A leucine near the C-terminus of the target, an RCK N-terminal domain-containing protein from Campylobacterales, lies among hydrophobic side chains of the starting binder, a 115-residue nanobody. Tyrosines, phenylalanines and several charged residues make up much of the surrounding site. All structures here are computed, and each gain or loss of binding is a prediction rather than a measurement.

Target sequence: MLVIGDKLIHFENIFFISSIQDIKNTKANSTLIFNYDEVLLKYVSENSISSAVIVTSIKEAIYANCLNAKYIISNQDLAKEIQKIADNYMFDSKNLAIIKSNDEFEQIAKNEIDGAIYEYLLELSDS

Starting nanobody: EVQLVESGGGLVQTGDSLRLSCAASGSTDDIEIMAWFRQAPGKQRELVARVYNGGVTQYADFAKVRFTISRDTAKQTVYLQMSSLRPEDTAVYYCAVAAYPGDYWGQGTQVTVSS

Residues are numbered sequentially along each chain, without an antibody numbering scheme. The leucine is target L124, met by binder I33, F37, A98 and W105. The binder's CDR2 lies along target F15 and F16, while CDR1 and CDR3 reach target K7, Y118 and Y120. Every swap is made in the binder, and each variant is built on and compared with the best design so far.

## Variant 1: Y100F

Y100F is predicted to be harmless, though no improvement. Removing the hydroxyl from this CDR3 residue costs a hydrogen bond to target D6, but the ring still rests against target D6, K7, Y118 and Y120. The ring therefore seems to matter more than its hydroxyl. Tyrosine stays.

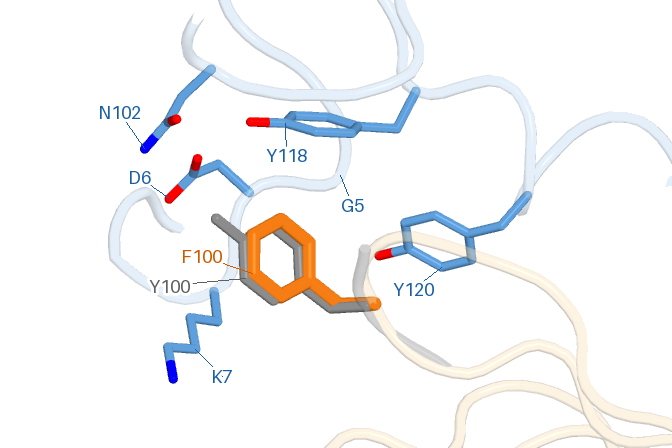
Y100F beside target D6, K7, Y118 and Y120, with the old side chain in gray, the new one in orange and target residues in blue. In every panel, a dashed line is a polar contact in that particular model; a bond that most other predictions lack is treated as absent in the text.

## Variant 2: I33T

With I33T, predicted binding is weaker. The CDR1 isoleucine lies against target L124, whereas the smaller, more polar threonine finds no steady partner. Losing this hydrophobic contact is the likely cost, and binder V56 also parts from target K27.

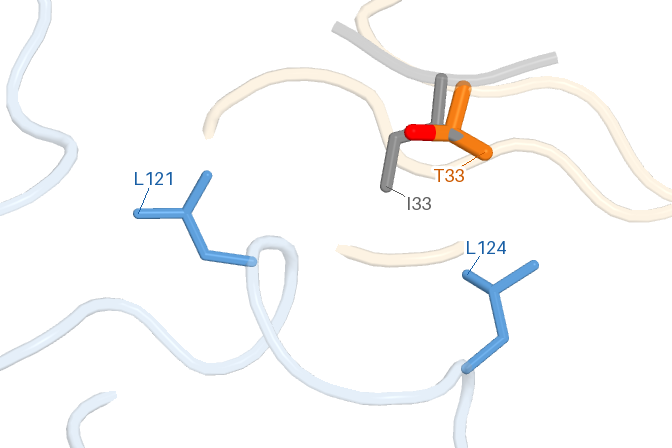
I33T with target L121 and L124.

## Variant 3: Y100D

Y100D is predicted to be very harmful. The model cannot place this variant reliably, so its contacts are unknown. Aspartate removes the ring that phenylalanine preserved and would bring a negative charge near target D6, either of which could explain the result.

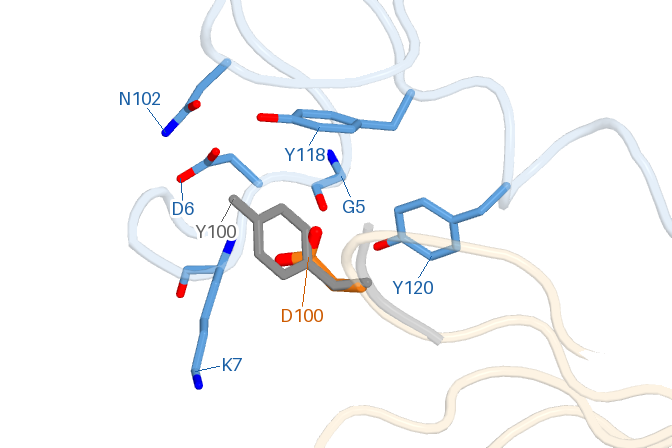
Y100D laid onto the earlier design's pose, near target D6, K7, Y118 and Y120.

## Variant 4: E32D

The predicted effect of E32D is negative. Glutamate in CDR1 leans on target Y120, but aspartate, with the same charge and one methylene fewer, only grazes target Y120 and L121. This suggests that the position needs reach.

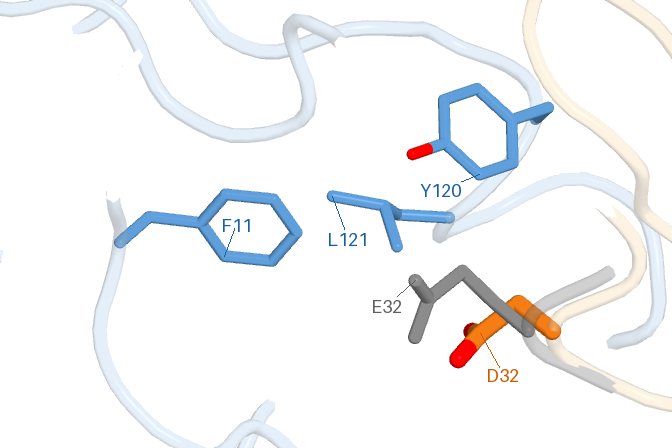
E32D near target F11, Y120 and L121.

## Variant 5: I33P

I33P makes predicted binding much weaker. No dependable binding geometry emerges. Proline restricts the backbone and lacks an amide hydrogen, so it may distort CDR1 as well as removing isoleucine's contact with target L124.

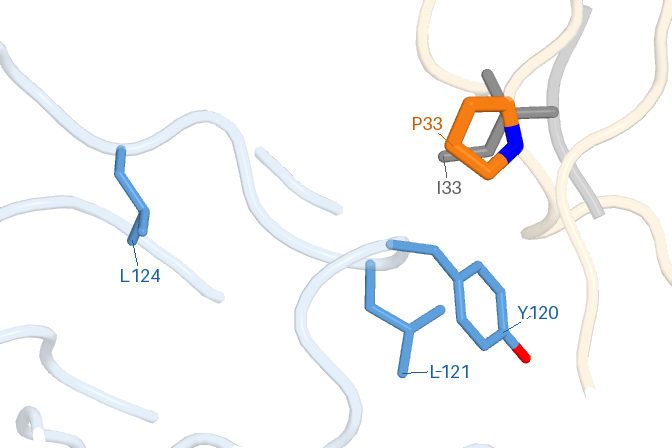
I33P with target Y120, L121 and L124.

## Variant 6: V56L

V56L is predicted to be harmful. Valine in CDR2 touches target F15 and K27; leucine keeps F15 but exchanges K27 for N25 and T26. The compact, beta-branched valine may fit better, although the contacts alone do not explain the loss.

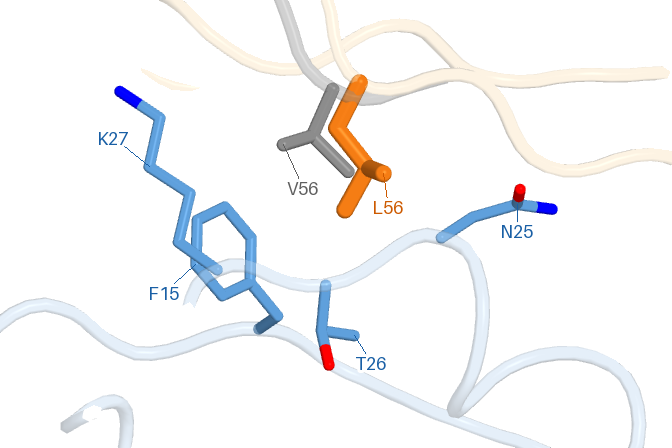
V56L among target F15, N25, T26 and K27.

## Variant 7: Y52H, Y100R and P101K

Together, Y52H, Y100R and P101K have a strongly negative predicted effect. The complex is too uncertain to yield contacts. Previously, binder Y52 lay on target F15 and hydrogen-bonded to the F16 backbone, while binder Y100 and P101 both met target Y118. The new CDR3 charges could be repelled by target K7 or K100, but no single swap can be blamed.

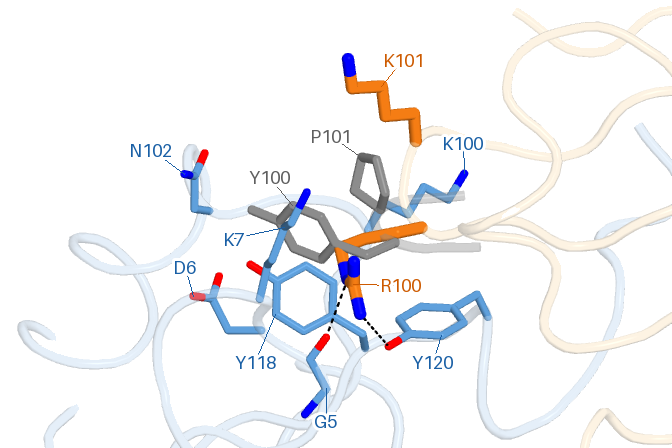
Y100R and P101K near target D6, K7, K100, Y118 and Y120.

## Variant 8: E32S, A96M and G102L

Predicted binding is much weaker with E32S, A96M and G102L. This variant has no trustworthy placement on the target. Serine shortens a side chain that reached target Y120, while methionine and leucine add bulk where small CDR3 residues only brushed target L124 and Y120. Lost reach and crowding are both plausible causes.

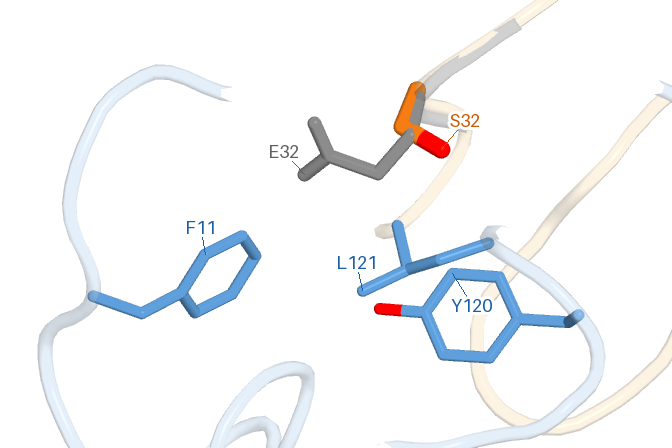
E32S laid onto the earlier design's pose, near target F11, Y120 and L121.

## Variant 9: T57W

T57W has a negative predicted effect. Both threonine and tryptophan only skim target N25 from this CDR2 position. The large ring gains no packing, and the contacts leave the decline unexplained.

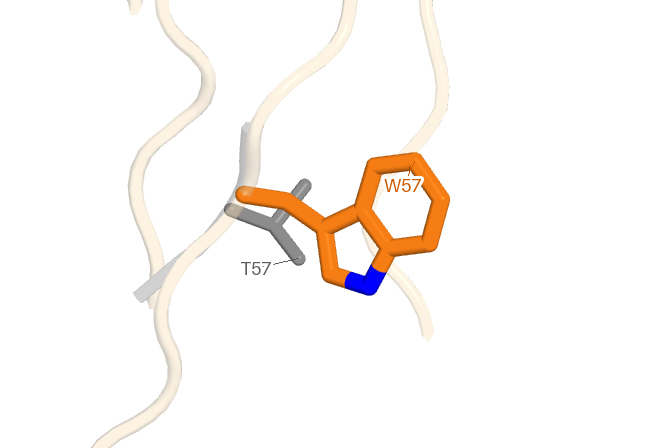
T57W, with no target residue close enough to be drawn.

## Variant 10: E32Q

With E32Q, predicted binding is stronger. Glutamine keeps glutamate's length without its charge, holding on to target Y120 and adding L121. A long, neutral side chain plausibly suits this nonpolar patch, consistent with the result for the shorter aspartate.

The nanobody also shifts, so the benefit may not be entirely local. Binder Y52 moves from the side of target F15 to F16 and gains a hydrogen bond to the target L122 backbone, while binder I33 reaches target E123. E32Q is carried forward.

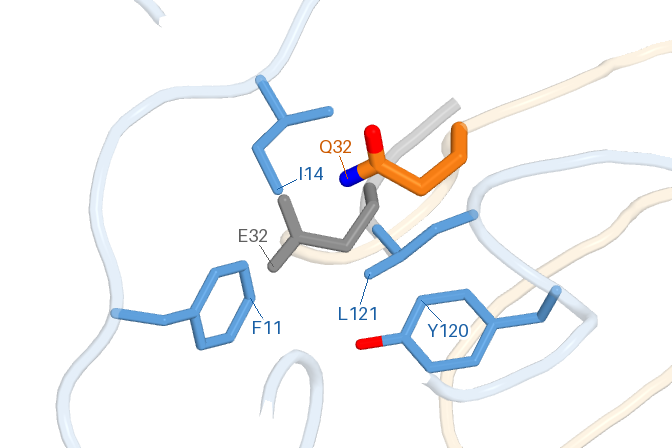
E32Q with target F11, I14, Y120 and L121.

## Variant 11: D103S

D103S is predicted to be helpful. In the best design so far, this CDR3 aspartate touches target L124 and hydrogen-bonds to the S125 backbone. Serine instead contacts target E123 and forms a hydrogen bond with it. Removing a negative charge near the target's acidic tail, which carries E123 and D126, probably relieves repulsion.

The nanobody moves again: binder R50 gains hydrogen bonds to the backbone of target L124 and S125, and binder Y52 gives up its bond to target L122. D103S joins E32Q in the best design so far.

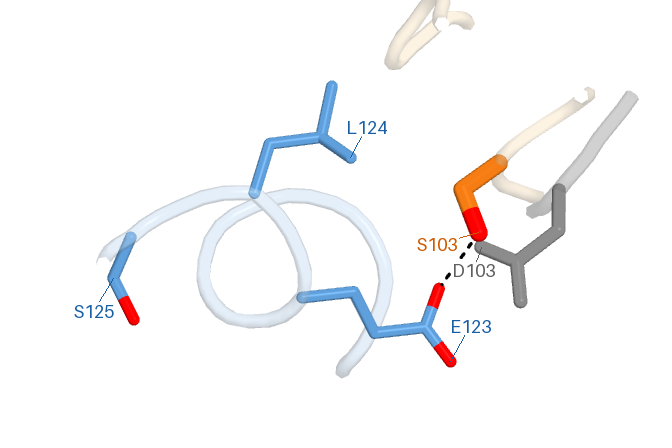
D103S beside target E123, L124 and S125.

## Variant 12: I33F

Predicted binding weakens with I33F. Phenylalanine still meets target L124, but binder D30 loses its salt bridge to target K7, and binder R50 its bonds to the target L124 and S125 backbone. A new salt bridge from binder R45 to target D126 does not compensate. Alongside threonine and proline, this suggests that position 33 needs isoleucine's shape as well as its hydrophobicity.

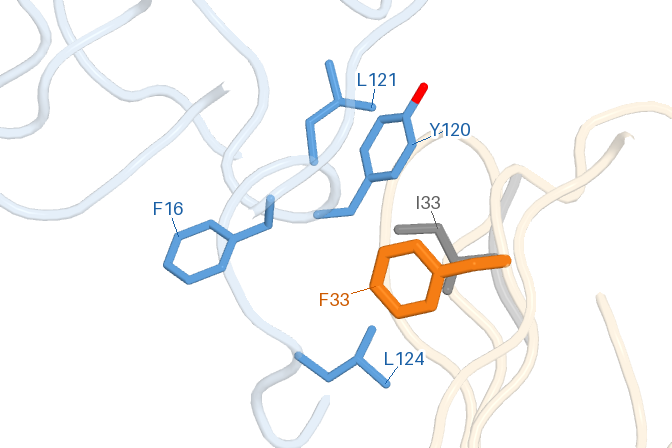
I33F among target F16, Y120, L121 and L124.

## Variant 13: G54S, Q58F and P101D

The combined predicted effect of G54S, Q58F and P101D is positive. In CDR2, Q58 hydrogen-bonded to the backbone of target F16 and N25; F58 instead spreads over target F15, I17, D22 and T26, a partly hydrophobic surface suited to a ring. Binder S54, like the glycine before it, makes only glancing contact, and D101 has no steady partner where proline touched the target lightly. Binder A35 also comes against target L124.

The new aromatic packing is an attractive explanation, but no variant tests it alone. All three swaps are carried forward.

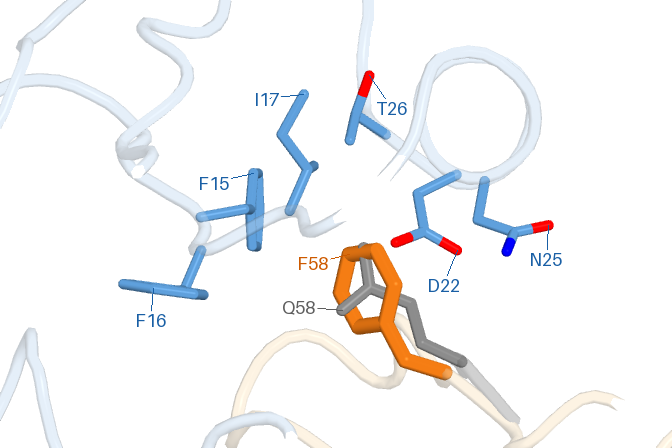
Q58F with target F15, F16, I17, D22, N25 and T26.

## Variant 14: Y52H

Y52H on its own is predicted to be harmful. Histidine still lies against target F15 but loses tyrosine's hydrogen bond to the target F16 backbone, probably because it is too short. This swap may therefore have contributed to the loss in variant 7.

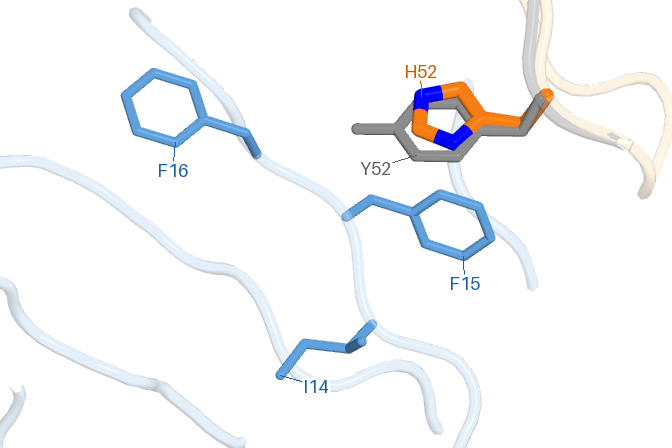
Y52H next to target I14, F15 and F16.

## Variant 15: D30E, A98G and Y100A

D30E, A98G and Y100A together weaken predicted binding greatly. Binder E30 preserves the salt bridge to target K7. Glycine, however, scarcely reaches target Y120 and L124, which A98 covered, and A100 meets target Y118 in place of K7 and Y120. Binder I33, A35 and A96 all leave target L124. Despite new polar contacts with the target's tail, the hydrophobic center seems to loosen, though the swaps' separate effects are unknown.

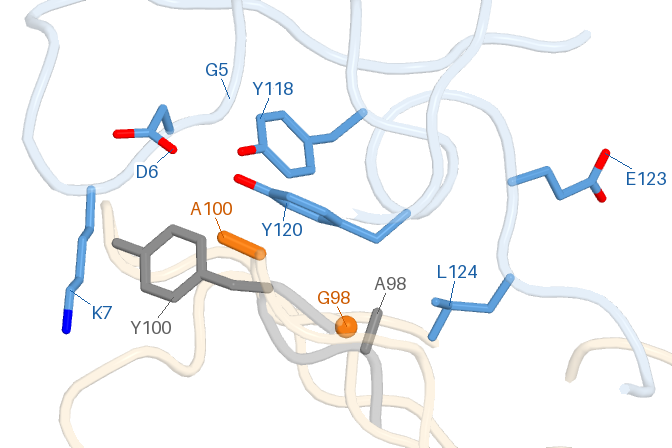
Y100A and A98G near target K7, Y118, Y120 and L124.

## Variant 16: S103D

S103D, which restores the original aspartate, is predicted to be very harmful. The backbone hydrogen bond with target E123 disappears, and aspartate returns to target L124 and S125. As the nanobody shifts, binder A35 leaves target L124, Y52 leaves target F15, and R50 loses its bond to the target F16 backbone. Serine now outperforms aspartate in two backgrounds, supporting the inference that negative charge is unwelcome here.

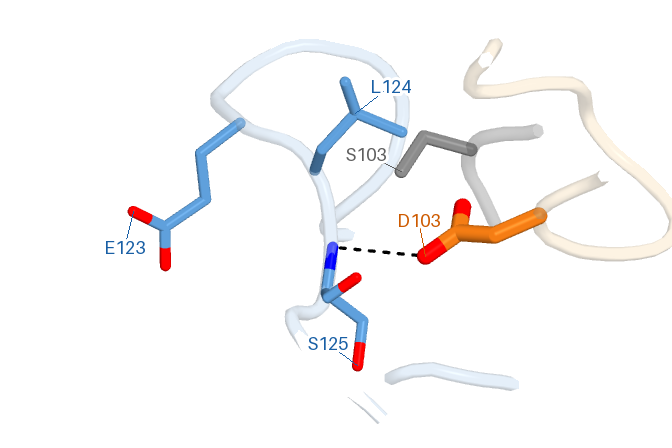
S103D beside target E123, L124 and S125.

## Variant 17: D30N, T57A and Y100M

With D30N, T57A and Y100M, the predicted effect is strongly negative. Neutral asparagine cannot keep the salt bridge to target K7, and position 57 remains marginal. Methionine touches target D6 and Y118 as well as K7 and Y120, so broader contact does not guarantee a gain. The lost charge pair, the lost ring or both may be responsible.

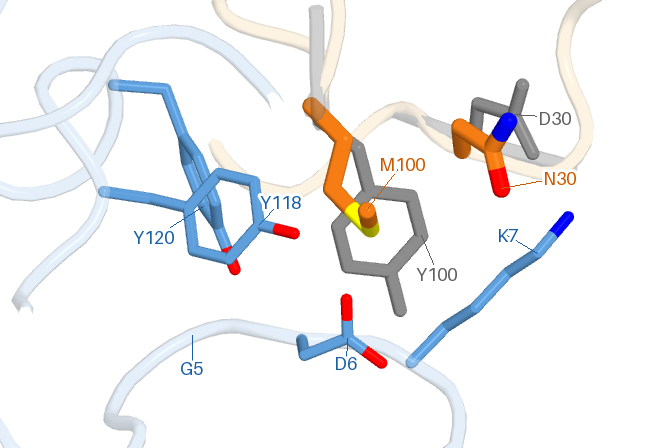
Y100M and D30N near target D6, K7, Y118 and Y120.

## Variant 18: R50Y

R50Y gives weaker predicted binding. Tyrosine keeps this CDR2 position's hydrogen bond to the target F16 backbone, but binder W105 loses contact with target L124. The stiff ring may disturb that packing, and arginine's positive charge may better suit the nearby acidic tail.

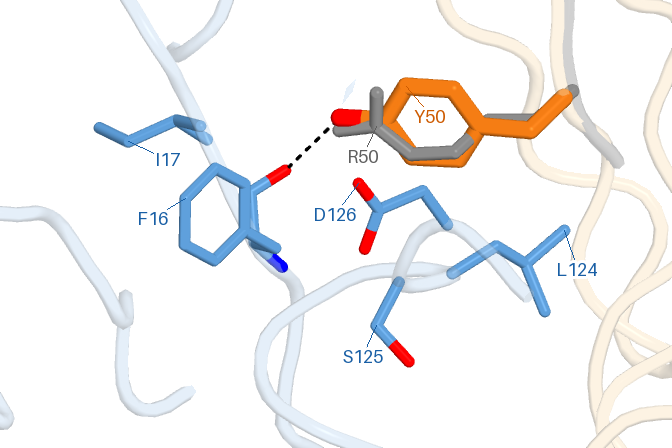
R50Y with target F16, I17, L124, S125 and D126.

## The resulting design

The best design overall is variant 13, carrying E32Q, G54S, Q58F, P101D and D103S. Its predicted binding is much stronger than that of the starting nanobody, and its interface is modelled with confidence.

Final nanobody: EVQLVESGGGLVQTGDSLRLSCAASGSTDDIQIMAWFRQAPGKQRELVARVYNSGVTFYADFAKVRFTISRDTAKQTVYLQMSSLRPEDTAVYYCAVAAYDGSYWGQGTQVTVSS

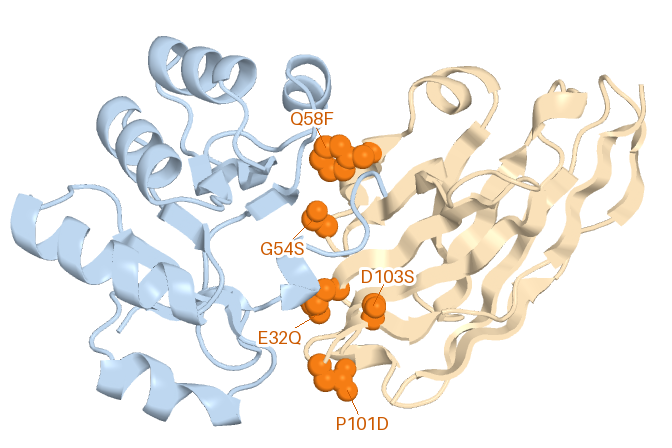
The final complex, with the target in pale blue, the binder in pale orange and the side chains that differ from the start as orange spheres.

## What this target wants

The predictions favor a close hydrophobic fit around target L124, supplied by binder I33, A35, F37, A96, A98 and W105, with isoleucine the best residue tried at 33. Against target Y120, they favor a long, neutral side chain at binder position 32 and an aromatic ring, tyrosine or phenylalanine, at 100. Beside target E123, they prefer a small, uncharged serine at binder position 103.

Along target F15 and F16, the favored binder residues are R50 and Y52, which hydrogen-bond to the backbone, and the compact V56. Binder F58 and an acidic residue at 30, paired with target K7, also look useful, although neither is tested alone.

The predictions argue against aspartate at binder positions 32, 100 and 103, against polar, ring-shaped or backbone-constraining replacements for I33, and against extra bulk at 56 or 57.